# A minibinder against glycine cleavage system protein H

A leucine in a surface loop marks this site on glycine cleavage system protein H, from the TACK group of archaea. Around it lie nonpolar side chains, charged groups and accessible backbone, offered here to a helical binder of 63 residues.

Target sequence: MRDINIDGYVIPKNLLYSENHVWAKARGDVLVLGVTDFLQKMLGTIISVNFPGNDSPIRRGNPLVWLESLKAVVAILSPINCELMEVNERLREKPCIVNIEPYDEGWIAIVKALNQNDLKVFKSAEEYARAILALSRYEQYQVS

Starting binder: MNEEQIKQAKRILRLLPKMADDAVDYIELLEKFSPEEKQKLISQMIQEYIDAAKKLAEIINQN

Here is the predicted structure of the unmutated complex.
């Protein structure tokens, strides 16, 4: 399975993507979720990972995790209504795994979709690549 | 300092030591990269540290 490489950002073709820069690997209604290479590069080195610790079910738009870098504090919002099955506990001790292996060891959470139709919110790698290319080129144009 | 500047300064002061403590883990994870890629990534991490320290100094010097 090939990756898309666009402006230095890697986008694996075998994953699904949300507009808030969450990737998903689906096996039925169970999804592994993480952050894209684009987002981790925008955030810089991740220094702290905070899982909010709650509660099933998680509604679309509620935080799965908070990521903190020197540049920003960002809530990674669930793209769907889901039940939280597991969080990546290694990120508590080694947050920078998110930067180095965002698509592999840097996964964030495993969730179960409450409604299979919600998977329609995800886009293909090609659709996501076009979206982030527009964002990357817009940022370069805005820099003086 | 205004309220936003105080919040920013407190966050920087909390995070810089943690970043330094985590540096060993960061370097270990880079072992799979070429020497050129490792140097680039380490330099970027160092620059992030420097930029944060400069921001802190700017906040303090406004008083």
């Amino acid at each position: 399975m090939r990756d898309i490489n666009i402006d230095g950002y890697v986008i694996p073709k075998n994953l699904l993507y949300s507009e808030n820069h969450v990737w998903a690997k689906a096996r039925g209604d169970v999804l592994v979720l993480g952050v894209t290479d684009f987002l981790q590069k925008m955030l810089g080195t991740i220094i702290s990972v905070n899982f909010p610790g709650n509660d099933s079910p998680i509604r679309r738009g509620n935080p799965l995790v908070w990521l903190e870098s020197l540049k920003a504090v960002v809530a990674i919002l669930s793209p769907i209504n889901c039940e939280l099955m597991e969080v990546n506990e290694r990120l508590r001790e080694k947050p920078c795994i998110v930067n180095i292996e965002p698509y592999d060891e840097g996964w964030i959470a495993i969730v179960k979709a409450l409604n299979q139709n919600d998977l329609k919110v995800f886009k293909s790698a090609e659709e996501y690549a076009r979206a982030i290319l527009a964002l990357s080129r817009y940022e370069q144009y805005q820099v003086s | 300092m205004n309220e936003e500047q105080i919040k920013q300064a407190k966050r920087i002061l909390r995070l810089l030591p943690k970043m330094a403590d985590d540096a060993v883990d960061y370097i270990e994870l880079l072992e799979k990269f070429s020497p050129e890629e490792k140097q680039k990534l380490i330099s970027q991490m160092i620059q992030e540290y420097i930029d944060a320290a400069k921001k802190l100094a700017e906040i303090i010097n406004q008083n």

That leucine is the target's L70. The binder's first helix runs past the target's E68, L70 and I47 toward C96 and I100, while its second helix meets T45. Each trial mutates the best binder so far, the incumbent, and is compared with it. Every structure, gain, loss and tie described here is computed, not measured.

## 1. L15V

For binding to the target, L15V is predicted to be unfavorable. The binder's L15, in the first helix, rests against the target's I47, E68 and L70. Valine is shorter and probably cannot span them, though the variant yields no reliable complex to inspect.

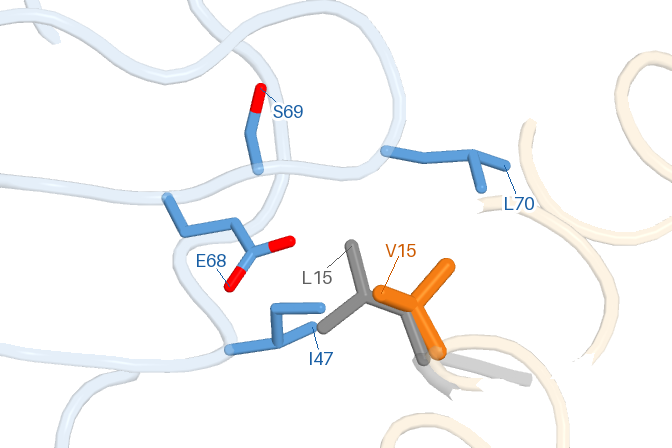
L15V beside the target's I47, E68, S69 and L70, with the old side chain gray, the new one orange and target residues blue. Dashes in these pictures mark polar contacts in a single prediction; the text goes by what most predictions agree on, which may be fewer bonds.

## 2. R14E

The R14E form of the binder is predicted to grip the target less tightly. The binder's R14 forms a salt bridge with the target's E68. Glutamate would turn that attraction into repulsion, a likely cause, although the variant's placement is uncertain.

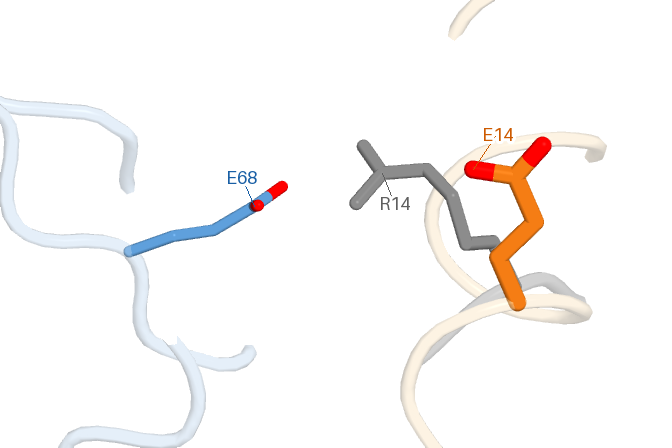
R14E near the target's E68.

## 3. R11V

With R11V present, the binder's hold is expected to loosen greatly. The binder's R11 pairs with the target's E68, lies against V73 and hydrogen-bonds to the backbone of S69 and L70. A valine side chain can supply none of those polar links, and no dependable binding arrangement emerges.

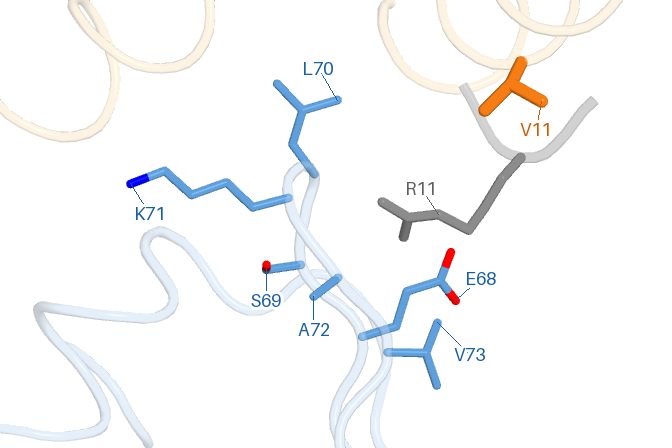
R11V with the target's E68 through V73.

## 4. L41R

With L41R, predicted binding improves. The binder's L41, in the second helix, has no consistent partner, whereas arginine reaches the backbone of the target's N99. That hydrogen bond may outweigh the like charge of the target's K41 nearby. L41R enters the incumbent.

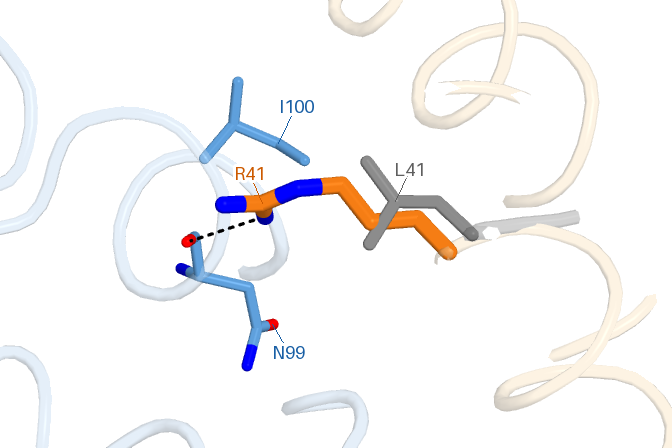
L41R near the target's N99 and I100.

## 5. M45F

The binder is modified through M45F, and its computed affinity rises. The binder's M45 only grazes the target's T45; phenylalanine settles against it. The broad, rigid ring presumably covers threonine better, even as the binder's E48 loses contact with the target's G44. M45F is carried forward.

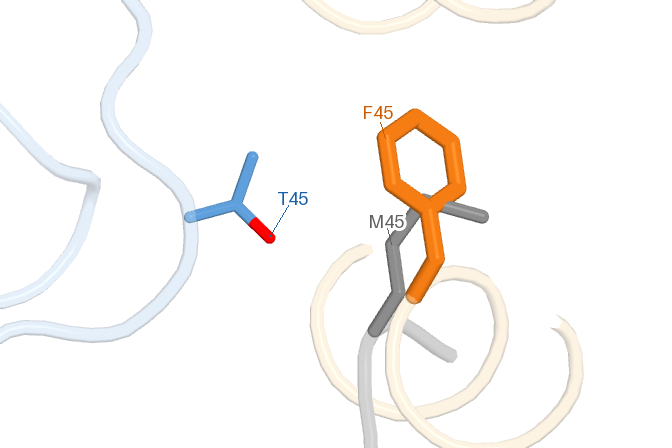
M45F beside the target's T45.

## 6. E48Y

E48Y is predicted to be strongly unfavorable. The binder's E48, in the second helix, hydrogen-bonds to both the side chain and backbone of the target's T45. A bulky phenol is unlikely to reproduce the carboxylate's geometry, but the modelled complex is too uncertain to confirm this.

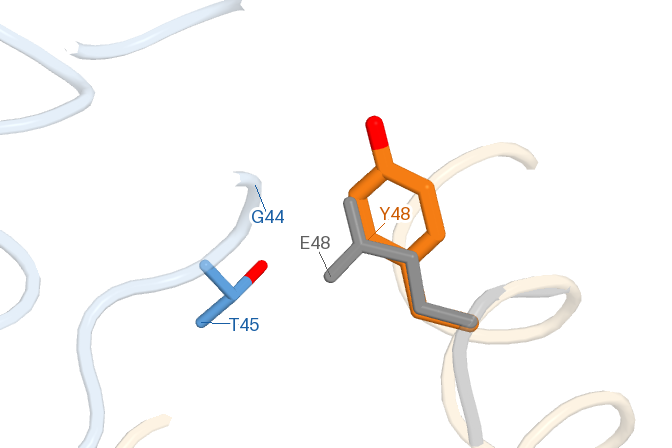
E48Y laid onto the earlier design's pose, with the target's G44 and T45.

## 7. M19I

The M19I form is predicted to grip far less tightly. The binder's M19, in the first helix, touches the target's T45, I47 and L70. Isoleucine gives up T45, and renewed contact between the binder's E48 and the target's G44 does not compensate. Methionine's flexible reach seems to matter.

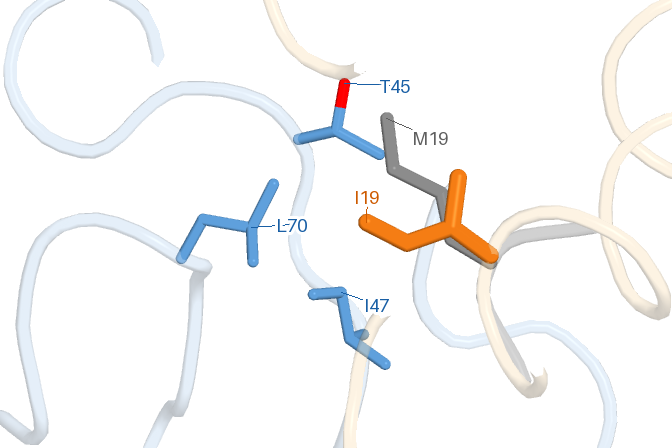
M19I among the target's T45, I47 and L70.

## 8. K32L

Once K32L is present, the modelled hold loosens sharply. The binder's K32, in the loop between the helices, has a salt bridge with the target's E101; leucine finds no lasting partner. The whole binder also sits differently, so the lost charge pair may be only part of the explanation.

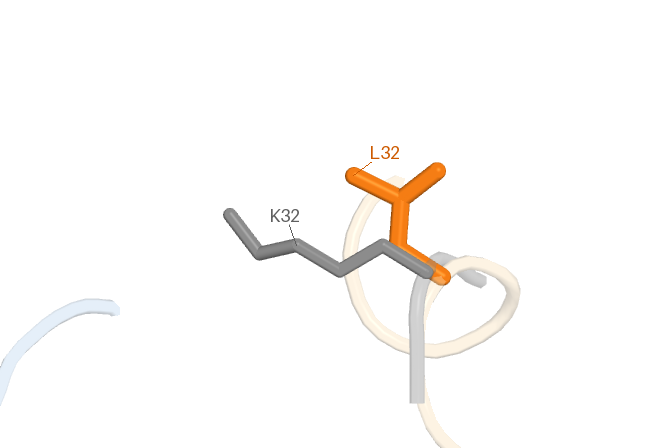
K32L with the old binder laid onto the new pose and no target residue close enough to draw.

## 9. D25E

Under D25E, predicted binding is essentially unaffected. The binder's D25 lies against the target's K94, and the longer glutamate adds a salt bridge to it. Meanwhile, the binder's L29 loses the target's C96. The changes may cancel, and the incumbent keeps aspartate.

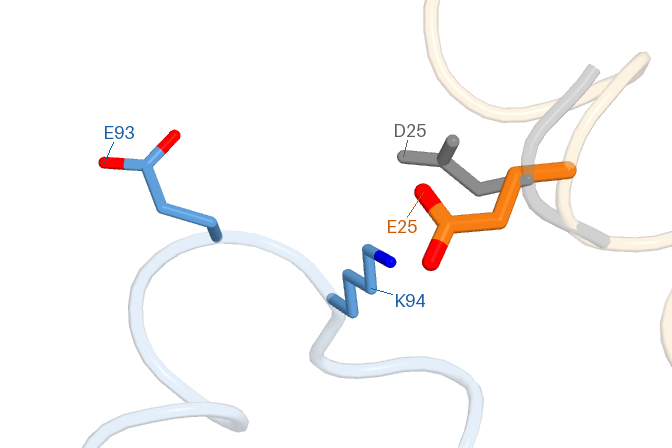
D25E near the target's E93 and K94.

## 10. D22L

D22L alters the first helix, and computed affinity rises. The binder's D22 only brushes the target's I47, E93 and P95, while leucine nestles against I47 and P95. The gain plausibly comes from covering nonpolar surface and removing a negative charge near E93. D22L joins L41R and M45F in the incumbent.

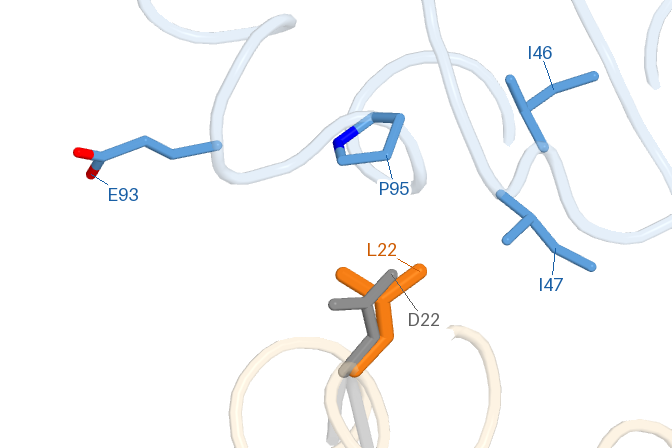
D22L among the target's I46, I47, E93 and P95.

## 11. F45M

The reversion F45M is computed to be unfavorable. Methionine again makes only glancing contact with the target's T45. This mirrors trial 5 and suggests that the ring still contributes with the binder's L22 in place.

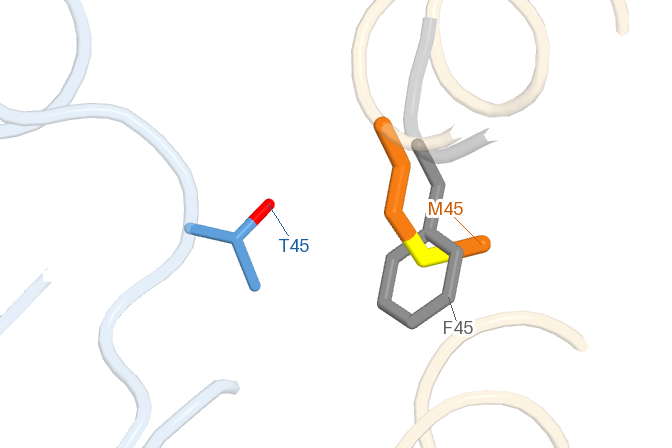
F45M beside the target's T45.

## 12. R11V

The R11V form of the present incumbent is predicted to grip about as tightly. Valine gives up the salt bridge to the target's E68 and hydrogen bonds to the backbone of S69, L70 and A72. This mutation was very costly in trial 3; perhaps the mutations adopted since then together make R11 dispensable. The incumbent nevertheless keeps arginine.

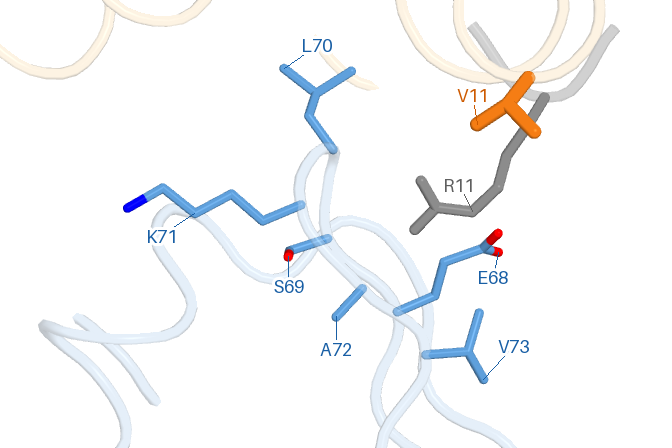
R11V with the target's stretch from E68 to V73.

## 13. R41H

Given R41H, the binder's hold is expected to loosen. By now the binder's R41 only skims the target's N99 and I100, and histidine skims I100 alone. Arginine's length or charge may help, but such faint contacts do not explain the loss well.

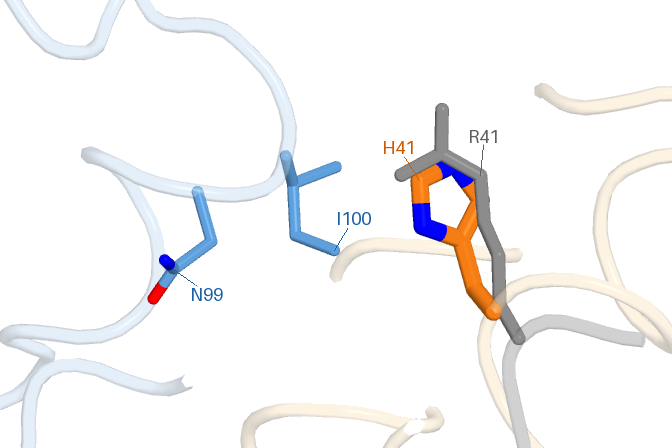
R41H near the target's N99 and I100.

## 14. L16V

With L16V, predicted binding suffers badly. The binder's L16 presses against the target's L70, which valine scarcely reaches. Farther off, the binder's L30 loses the target's I100, though the binder's E48 sits closer against the target's T45. Shortening this side chain appears to disturb the fit along the helix.

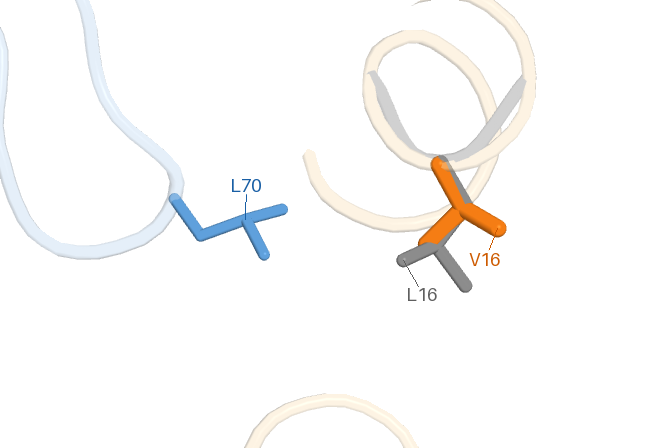
L16V beside the target's L70.

## 15. V24D

The binder takes on V24D, and its computed affinity holds steady. Neither valine nor aspartate at this first-helix position engages the target consistently, which probably explains the tolerance for a new charge. The mutation is not retained.

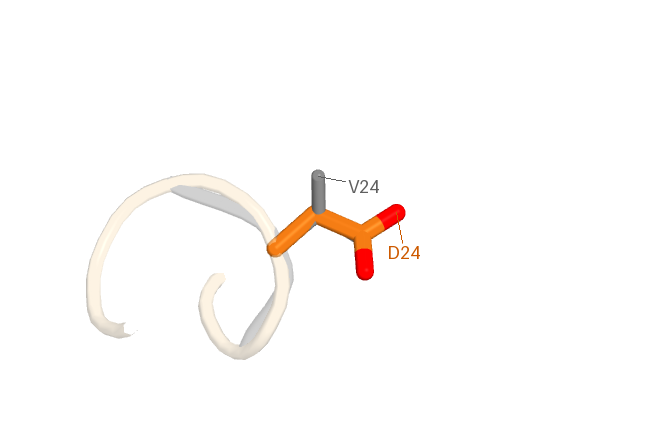
V24D, with no target residue near enough to show.

## 16. E28L

E28L has no appreciable predicted effect. The binder's E28 lightly touches the target's K94, and leucine has no regular partner. The binder's L29 also slips off the target's C96. Position 28 seems peripheral, and the incumbent stands.

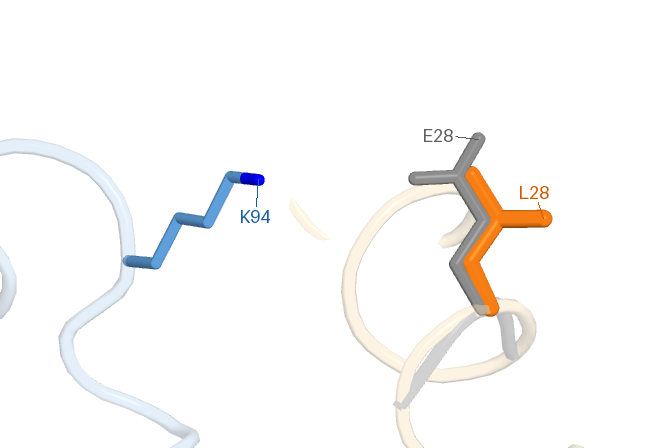
E28L near the target's K94.

## 17. R11N

The R11N form is expected to grip about as tightly as the incumbent. Asparagine just reaches the target's E68, without arginine's salt bridge or backbone hydrogen bonds. As in trial 12, an elaborate polar network appears to add little to this incumbent, which stays unchanged.

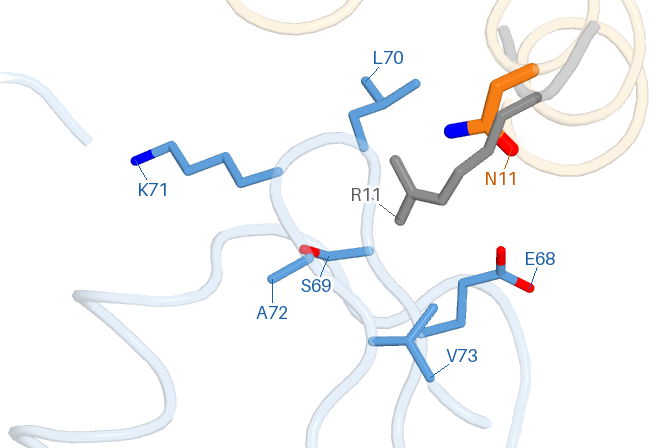
R11N with the target's E68 through V73.

## 18. L15N

With L15N in place, the modelled hold loosens. Asparagine keeps contact with the target's I47 and hydrogen-bonds to E68, but leaves L70. The binder's R11 shifts as well, trading its backbone hydrogen bonds for contact with the target's L70 and K71. Together with L15V, this suggests that position 15 needs both leucine's reach and its nonpolar character.

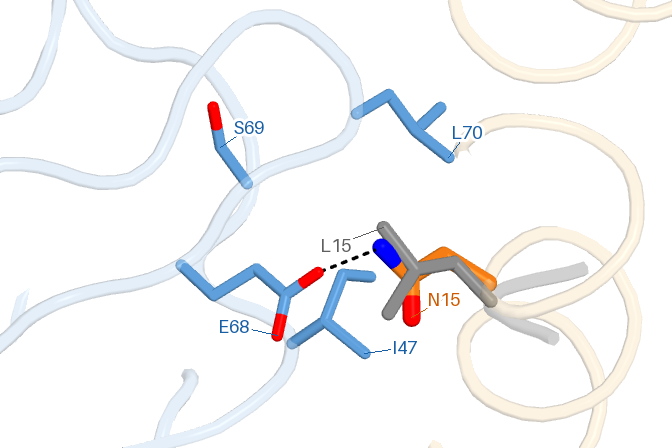
L15N beside the target's I47, E68, S69 and L70.

## 19. E48A

Under E48A, predicted binding suffers greatly. Alanine forfeits the hydrogen bonds to the target's T45 and makes only marginal contact with L70. Since a small replacement is costly just as the large tyrosine was, the likely common cause is loss of the carboxylate.

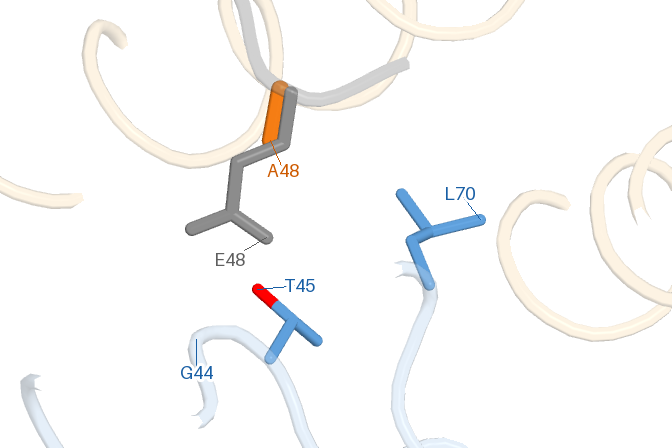
E48A with the target's G44, T45 and L70.

## What the target wants

The best design carries D22L, L41R and M45F. It is predicted to bind far better than the starting design, with a confidently modelled interface.

Final binder: MNEEQIKQAKRILRLLPKMADLAVDYIELLEKFSPEEKQKRISQFIQEYIDAAKKLAEIINQN

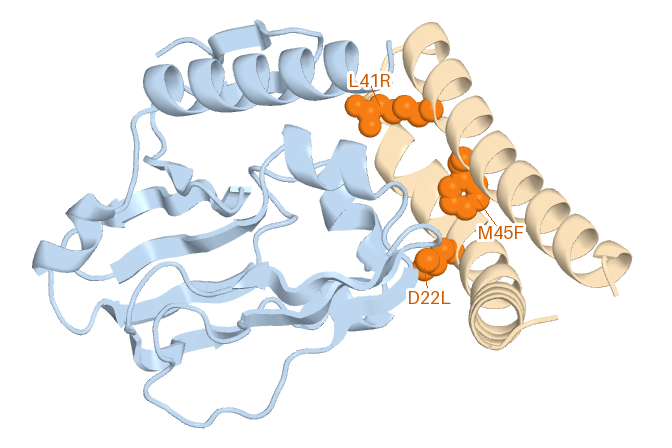
The whole final complex, with the target pale blue, the binder pale orange and the side chains that differ from the start as orange spheres.

The predictions favor long nonpolar side chains around the target's I47 and L70: leucine at binder positions 15 and 16, methionine at 19, and leucine at 22, which extends the cover to the target's P95. The binder's Y26, L29, L30 and F33 continue this surface toward the target's I100, though none was mutated.

At the target's T45, the models favor a ring at binder position 45 and a hydrogen-bonding glutamate at 48. They also prefer arginine at binder position 14, facing the target's E68, and at 41, where the reason is less clear. The binder's K32 appears worth keeping, although its salt bridge is not seen in the final model. Binder positions 24, 25 and 28 tolerate the changes tried, and position 11 does so only in the improved design.

The predictions argue against short or beta-branched replacements in the nonpolar center, a polar residue at binder position 15, a negative charge facing the target's E68, and removal of the carboxylate that holds the target's T45.